# Minibinder mutations against FliW

The target is flagellar assembly factor FliW from Nocardioidaceae.

Target sequence: MDIPVIELAHPMPGFPADERFALVRLDDTGVLHGFRSLDSDDLQFVVVPPAPFYPDYAPEIADDVADELGISSDSADDVLVLLVVRAGATLADTTVNLRAPLVVNPATRRASQVILDDVALPLAAPLVA

Starting binder sequence: GELRIIKVREEMSREEAEDVIRKVKENGIEGVALEPRKDENGKDVLDIEITYDEDNPLAGEKALIFVMFAIYMVRWQHRNQ

This is the structural model for those sequences.
């Protein structure tokens, strides 16, 4: 799914000036996406869906986050929960952040990287299990 | 379950294709066949074939994402050289 303009409810850590992003396909099959800054020319995060890699991953979105993103009972099924990829030197060294998923509401075009309360969730889980 | 096959062709140089193959092999991802070829016009391509059990479609998606991410990494590395 491509979304041309997404407004962040809160800046991503380390990037306080980047408030608007696009969700774009990075390949013709459409399985790989970039979360690309519209405010900085060189800032992009690769994102992946959790189910193929961590099928039991089912984070709960806190009510205040849901309010900020405009998530209602009518739109809850359309919300994207995406893992931010940190590329390593190899695929074996590449990780995803299970503790801080990117939550995107396509209906409102709002998003936030949400830091989950469960401290057992790793910040750097292997993409290759 | 019945086996399913995803077939994808990506345009890339032979050098890029060999780098992709190396990255994918390092991880031992099952069900992936990668073959450098020439298309009908003599252009360098990589043929990607992913085989998975229809009862586990997430395995197919996982493998495809791995391969496409490996291609992304190689293309970025070659663009920045």
């Amino acid at each position: 799914m491509d979304i041309p303009v997404i407004e962040l409810a809160h800046p991503m850590p380390g990037f306080p000036a980047d408030e608007r992003f696009a969700l774009v396909r990075l390949d013709d099959t459409g399985v790989l996406h970039g979360f690309r800054s519209l405010d900085s020319d060189d800032l992009q995060f690769v994102v992946v869906p959790p189910a193929p890699f961590y099928p039991d991953y089912a984070p709960e979105i806190a009510d205040d986050v849901a309010d900020e993103l405009g998530i209602s009972s009518d739109s809850a099924d359309d919300v994207l929960v995406l893992l931010v990829v940190r590329a390593g030197a190899t695929l074996a060294d590449t990780t995803v952040n299970l503790r801080a998923p990117l939550v995107v509401n396509p209906a409102t075009r709002r998003a936030s990287q949400v830091i989950l309360d469960d401290v057992a969730l790793p910040l750097a889980a292997p993409l290759v299990a | 379950g019945e086996l399913r096959i995803i077939k994808v062709r990506e345009e890339m140089s032979r050098e890029e294709a060999e780098d992709v193959i190396r990255k994918v092999k390092e991880n031992g991802i099952e069900g992936v066949a990668l073959e450098p070829r020439k298309d009908e016009n003599g252009k360098d391509v990589l043929d990607i074939e992913i085989t998975y059990d229809e009862d586990n479609p997430l395995a197919g998606e996982k493998a495809l994402i791995f391969v496409m991410f490996a291609i992304y990494m190689v293309r970025w590395q070659h663009r920045n050289q």

All structures and changes in binding described here are computed predictions, not laboratory measurements.

## Tyrosine in place of Leu64, serine in place of Phe69

Problem: In the binder's second helix, Leu64 touches target Val31, while Phe69 nestles among target Leu32, Val46, Val85, Ala87, Leu91 and Thr94. What does replacing both do?

Solution: The design ranks far below the parent sequence and cannot be placed reliably on FliW. Serine probably leaves a hydrophobic pocket empty, though tyrosine may also contribute.

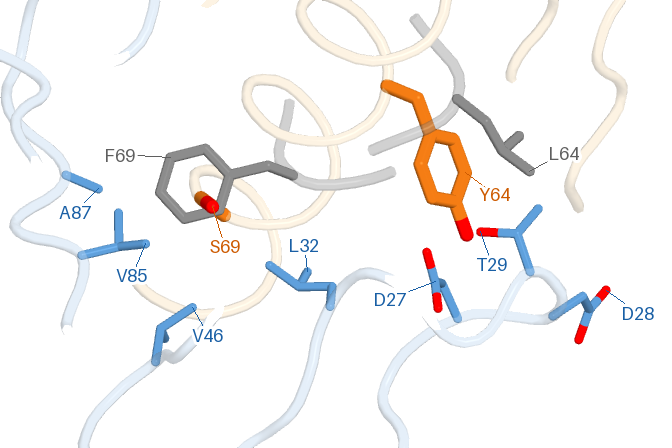
Tyrosine in place of Leu64 and serine in place of Phe69 (old side chains gray, new orange), with target residues including Leu32, Val46 and Val85 (blue). The close-ups each come from a single predicted structure, whose polar contacts are dashed; the text goes by what most predictions agree on, which may be fewer bonds.

## Aspartate in place of Glu26

Problem: Glu26, in the binder's first helix, grazes target Thr90. Does shortening it matter?

Solution: The mutation is predicted to be harmless, but is not kept. Aspartate makes no lasting contact, suggesting that glutamate contributes little.

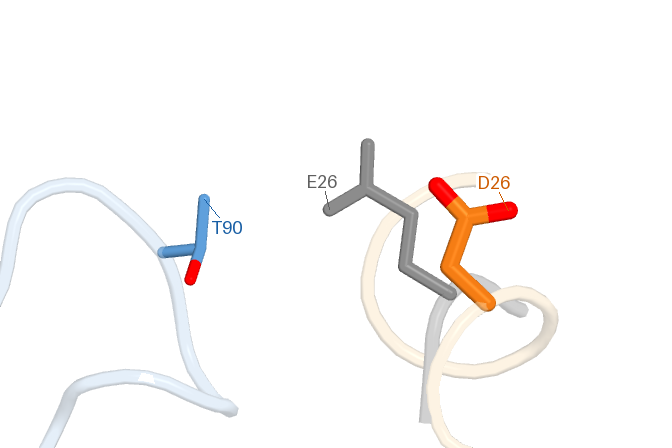
Aspartate in place of Glu26, with target Thr90.

## Tyrosine in place of Lys62

Problem: Lys62, in the binder's second helix, lies against target Pro52 and Phe53. How does an aromatic ring compare?

Solution: Predicted affinity decreases sharply, and no dependable binding arrangement emerges. The rigid ring may not fit where flexible lysine does.

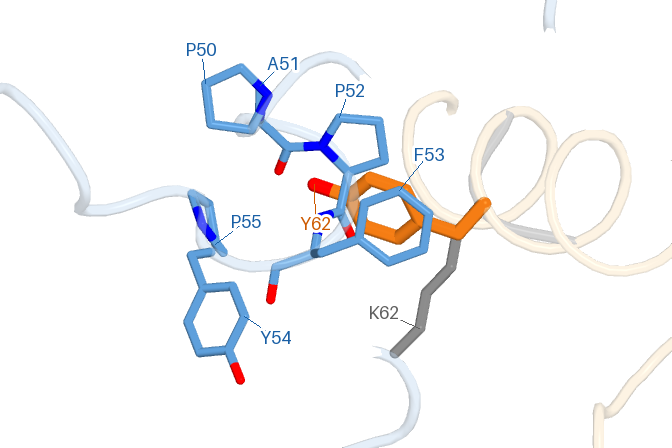
Tyrosine in place of Lys62, overlaid on the parent's pose beside target Pro52 and Phe53.

## Glutamate in place of Tyr72

Problem: Tyr72, in the binder's second helix, contacts target Leu26, Leu32 and Val46 and hydrogen-bonds to target Gln44. What does an acid do here?

Solution: The design scores far below the parent sequence, and its placement is uncertain. Trading a ring for a charge among hydrophobic residues is probably costly.

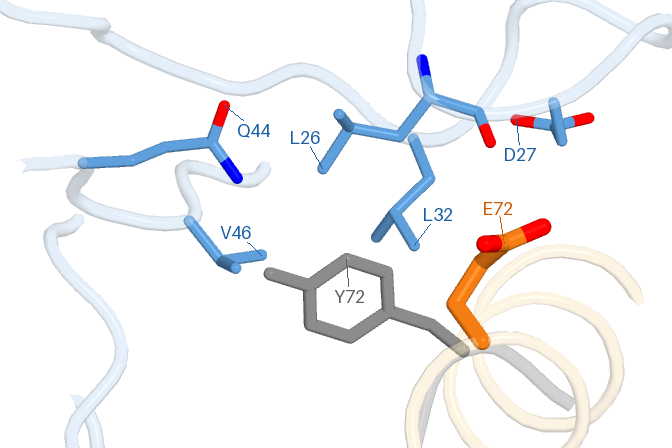
Glutamate in place of Tyr72, overlaid on the parent's pose beside target Leu26, Leu32, Gln44 and Val46.

## Arginine in place of Lys62

Problem: Binder Lys62 meets target Pro52 and Phe53. How does another long, positive side chain fare?

Solution: This design ranks higher and becomes the parent sequence. Arginine keeps both partners, and its flat guanidinium group may suit their rings. Binder Leu64 also gains contact with target Thr29, and binder Met73 with target Thr90.

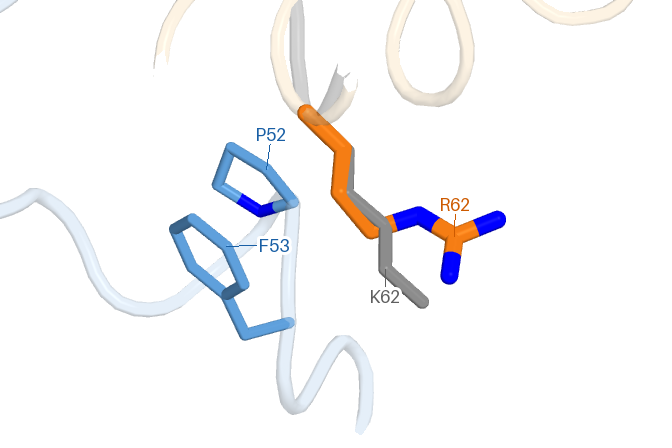
Arginine in place of Lys62, with target Pro52 and Phe53.

## Aspartate in place of Glu10, tyrosine in place of Ala70

Problem: Glu10, in the binder's first strand, sits near the similarly charged target Asp28. Ala70, in its second helix, brushes target Leu91. What follows from changing both?

Solution: The design is predicted to bind much more weakly, with no clear docking position. Tyrosine may crowd the interface, but neither mutation is tested alone.

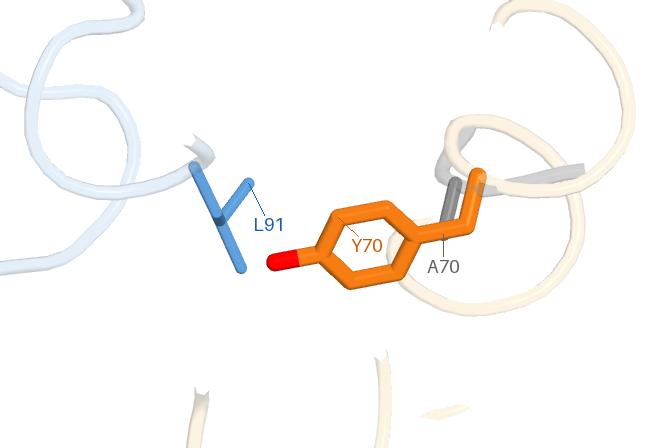
Tyrosine in place of Ala70, with target Leu91.

## Glycine in place of Leu58

Problem: Leu58, in the binder's second helix, covers target Ala51 and Pro52. What happens without its side chain?

Solution: The design ranks far lower. Glycine only skims Pro52 and binder Met73 loses target Thr90, although binder Arg62 gains a hydrogen bond to Pro52's backbone. Lost packing and a floppier helix are plausible causes.

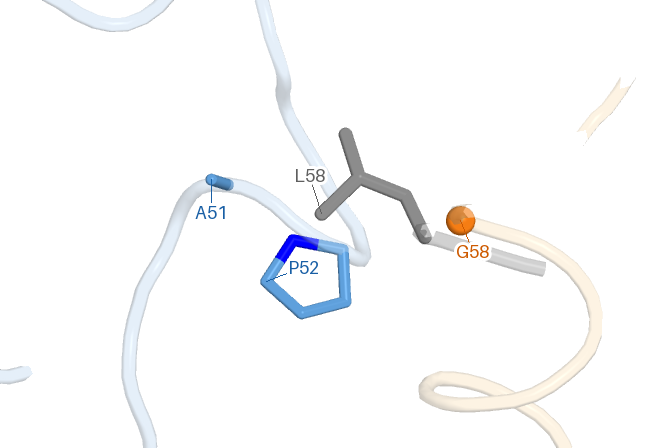
Glycine in place of Leu58, with target Ala51 and Pro52.

## Glutamate in place of Lys23

Problem: Lys23, in the binder's first helix, lightly touches target Ala89 and Leu91. What does reversing its charge do?

Solution: Predicted affinity increases, and Glu23 joins Arg62 in the parent sequence. Glutamate rests against target Thr90 and Leu91 and hydrogen-bonds to the latter's backbone, which probably secures this edge. Binder Asn27 also reaches target Val128.

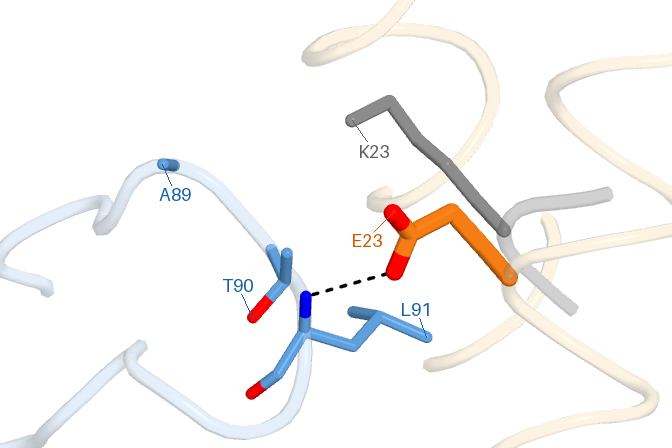
Glutamate in place of Lys23, with target Ala89, Thr90 and Leu91.

## Alanine in place of Leu58, valine in place of Arg62

Problem: Binder Leu58 contacts target Ala51 and Pro52, and binder Arg62 contacts target Pro52 and Phe53. How do smaller residues compare?

Solution: The pair is predicted to be very harmful. Valine retains both partners, but alanine hardly reaches Pro52. Binder Asn27 trades target Val128 for a hydrogen bond to target Ala92's backbone. The lost packing echoes glycine at 58, though valine may share responsibility.

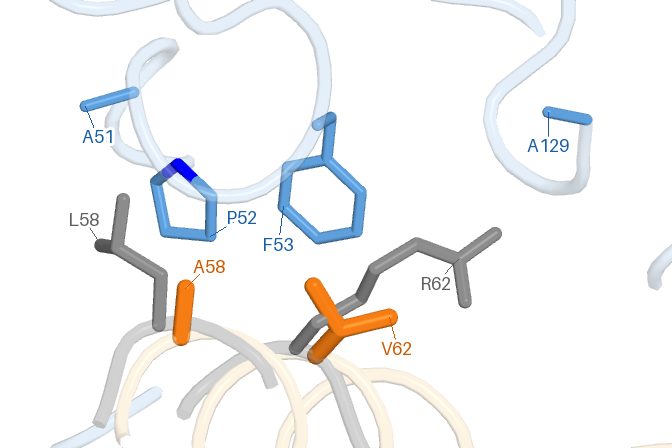
Alanine in place of Leu58 and valine in place of Arg62, with target Ala51, Pro52 and Phe53.

## Aspartate in place of Glu49

Problem: Glu49, in the binder's third strand, has no persistent target contact. Does a shorter acid matter?

Solution: The design ranks about level and is set aside. Aspartate also makes no stable contact, which likely explains the tie.

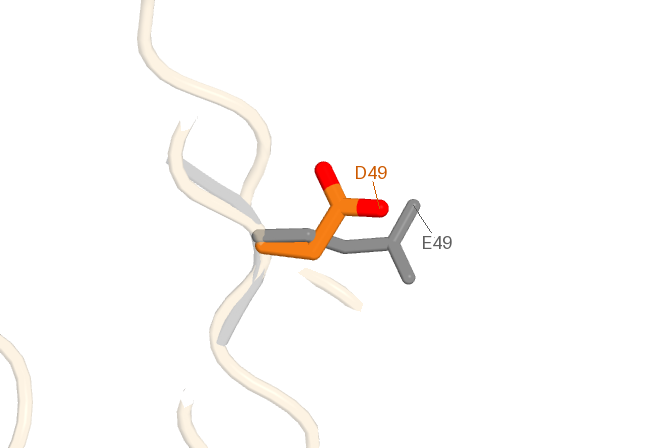
Aspartate in place of Glu49, with no target residue near enough to draw.

## Tyrosine in place of Ile65, leucine in place of Tyr72

Problem: In the binder's second helix, Ile65 touches target Val31, Pro49 and Phe53, while Tyr72 touches target Leu26 and Val46 and hydrogen-bonds to Gln44. How does this pair fare?

Solution: It scores below the parent sequence. Tyr65 adds target Leu32, Val48 and Pro52, but Leu72 reaches only Leu32. Among other shifts, binder Glu10 approaches the like-charged target Asp27. Losses at 72 may outweigh the added packing, though the effects are not separated.

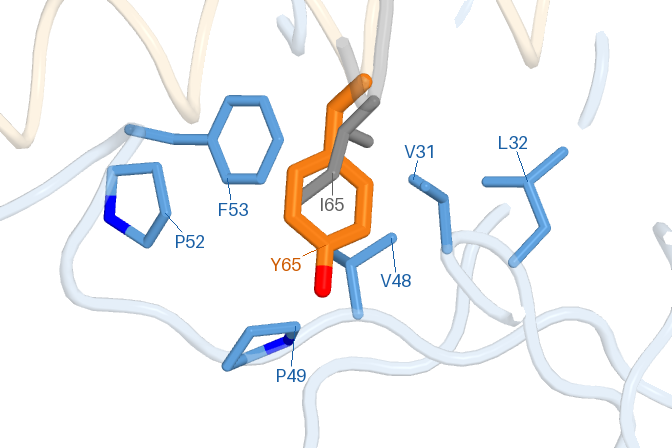
Tyrosine in place of Ile65, with target residues including Val31, Pro49 and Phe53.

## Aspartate in place of Asn27

Problem: Asn27, in the binder's first helix, meets target Leu91, Ala92 and Val128. What does a negative charge do?

Solution: The design is predicted to bind more weakly. Aspartate keeps only Leu91, perhaps because these nonpolar neighbors favor a neutral amide.

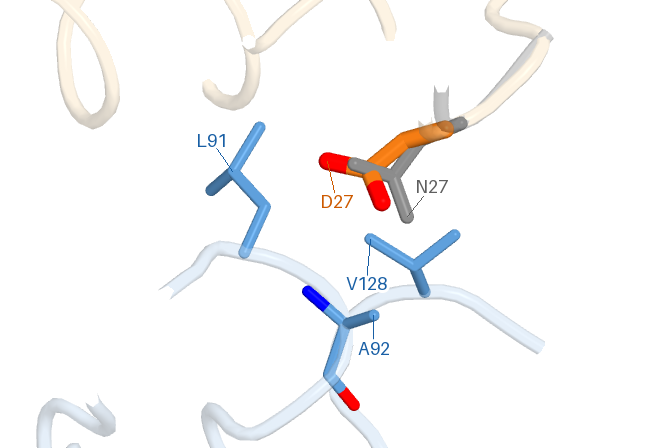
Aspartate in place of Asn27, with target Leu91, Ala92 and Val128.

## Histidine in place of Arg62, tyrosine in place of Phe69

Problem: Binder Arg62 lies on target Pro52 and Phe53, and binder Phe69 fills the pocket around target Leu32, Val46 and Val85. How do these replacements rank?

Solution: They rank far lower, with no trustworthy model of the complex. Tyrosine may bury an unpaired hydroxyl, and histidine lacks arginine's reach. Either could be responsible.

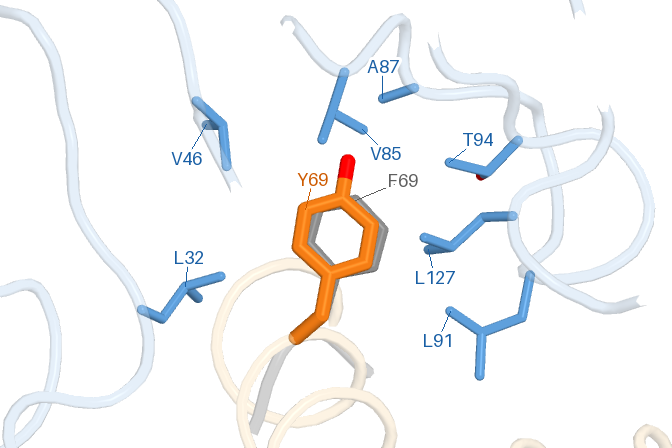
Tyrosine in place of Phe69, with target residues including Leu32, Val46 and Val85.

## Aspartate in place of Glu49, leucine in place of Phe66

Problem: Binder Glu49 lacks a regular target partner, while Phe66, in the second helix, contacts target Phe53, Leu127 and Val128. What does shrinking both do?

Solution: The design is predicted to bind more tightly, and both mutations enter the parent sequence. Asp49 still makes no lasting contact and is neutral alone, so leucine probably supplies the gain. It keeps the same partners, so the contacts do not explain why.

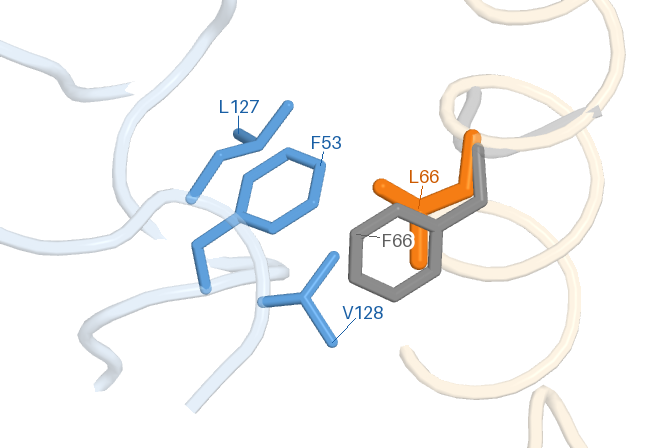
Leucine in place of Phe66, with target Phe53, Leu127 and Val128.

## Leucine in place of Ile65

Problem: Binder Ile65 rests on target Val31, Pro49 and Phe53. Does different branching matter?

Solution: Predicted affinity is about unchanged, so isoleucine stays. Leucine adds target Leu32 and Pro52, but either isomer apparently covers this patch adequately.

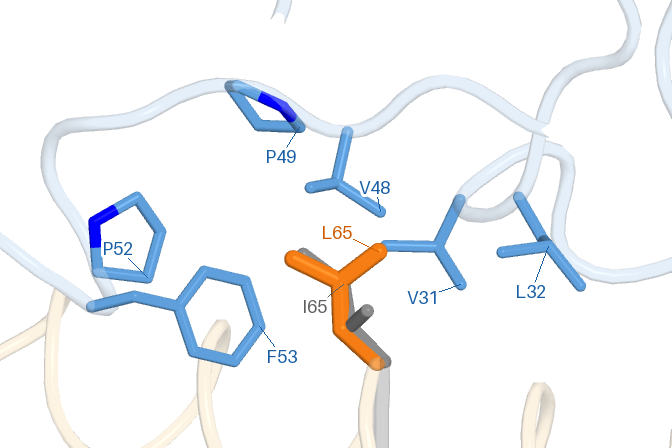
Leucine in place of Ile65, with target residues including Val31, Leu32 and Phe53.

## Isoleucine in place of Ala70

Problem: Binder Ala70 now sits against target Leu91. What does more hydrophobic bulk do?

Solution: The design scores alongside the parent sequence and is not kept. Isoleucine retains Leu91, which gains binder Asn27 and Leu66 as packing partners but loses binder Glu23 and Met73. Asn27 also leaves target Val128. These shifts may cancel.

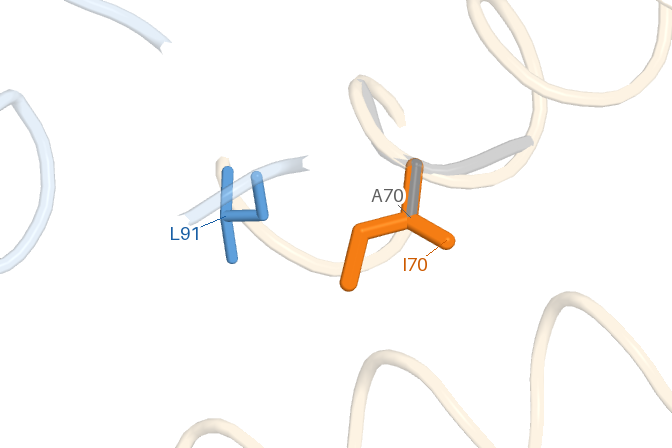
Isoleucine in place of Ala70, with target Leu91.

## Leucine in place of Met68

Problem: Met68, in the binder's second helix, touches target Asp27 and Val31. How does a branched side chain compare?

Solution: The mutation is predicted to be harmless, and methionine stays. Leucine keeps Asp27 and swaps Val31 for target Leu32, which binder Tyr72 loses, suggesting that packing is merely redistributed.

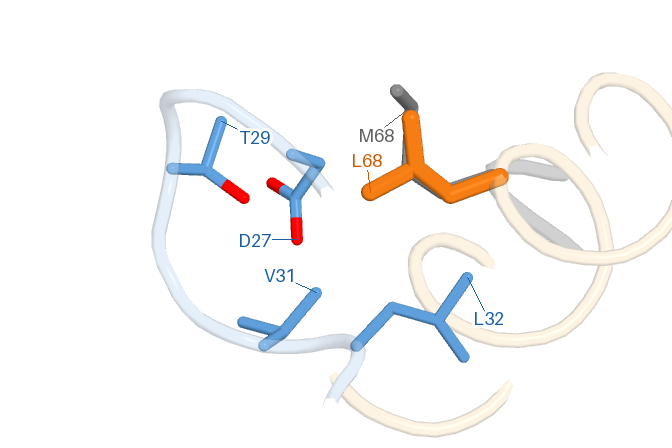
Leucine in place of Met68, with target Asp27, Val31 and Leu32.

## Tryptophan in place of Tyr72

Problem: Binder Tyr72 contacts target Leu26, Leu32 and Val46 and hydrogen-bonds to Gln44. What does a larger ring do?

Solution: The design ranks about the same, so tyrosine remains. Tryptophan keeps only Leu32 and Val46, suggesting that aromatic bulk matters more than the hydrogen bond.

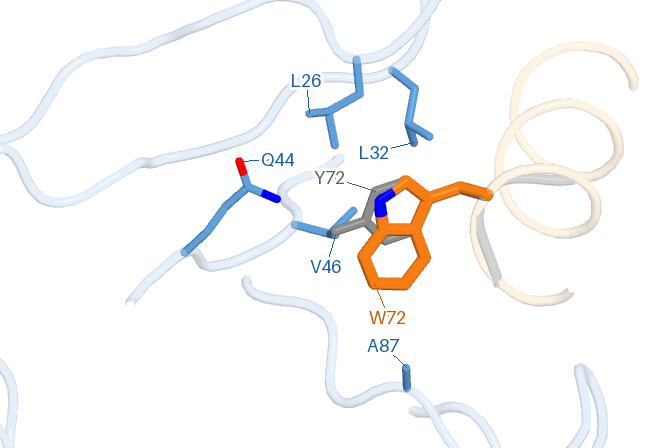
Tryptophan in place of Tyr72, with target Leu26, Leu32, Gln44 and Val46.

## What FliW wants from a binder

The best design ranks far above the start. It carries glutamate in place of Lys23, aspartate in place of Glu49, arginine in place of Lys62 and leucine in place of Phe66.

Final sequence: GELRIIKVREEMSREEAEDVIREVKENGIEGVALEPRKDENGKDVLDIDITYDEDNPLAGERALILVMFAIYMVRWQHRNQ

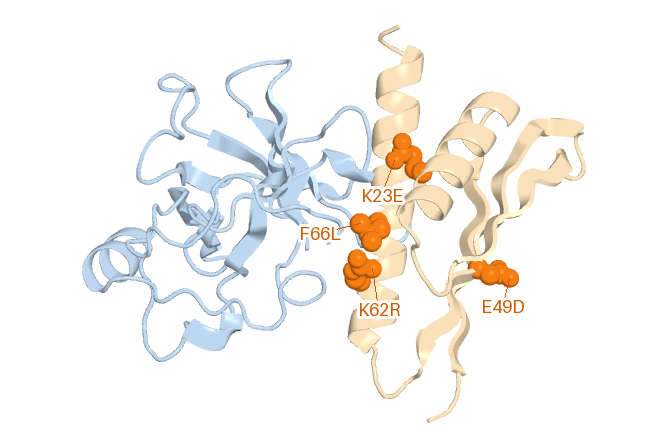
The final complex, with the target pale blue, the binder pale orange and side chains that differ from the start as orange spheres.

The predictions favor a largely hydrophobic face on the binder's second helix: leucine at 58 and 66, isoleucine or leucine at 65, phenylalanine at 69 in the target's pocket, and a large aromatic at 72. They also favor binder Arg62 against target Pro52 and Phe53, binder Glu23 bonded to target Leu91's backbone, and neutral asparagine at binder position 27. Binder positions 26, 49 and 68 tolerate conservative changes, and 70 accepts isoleucine.

The predictions disfavor glycine at 58, tyrosine at 62 and acids at 27 or 72. Alanine at 58, serine or tyrosine at 69 and tyrosine at 70 also look risky, though that evidence comes only from paired mutations.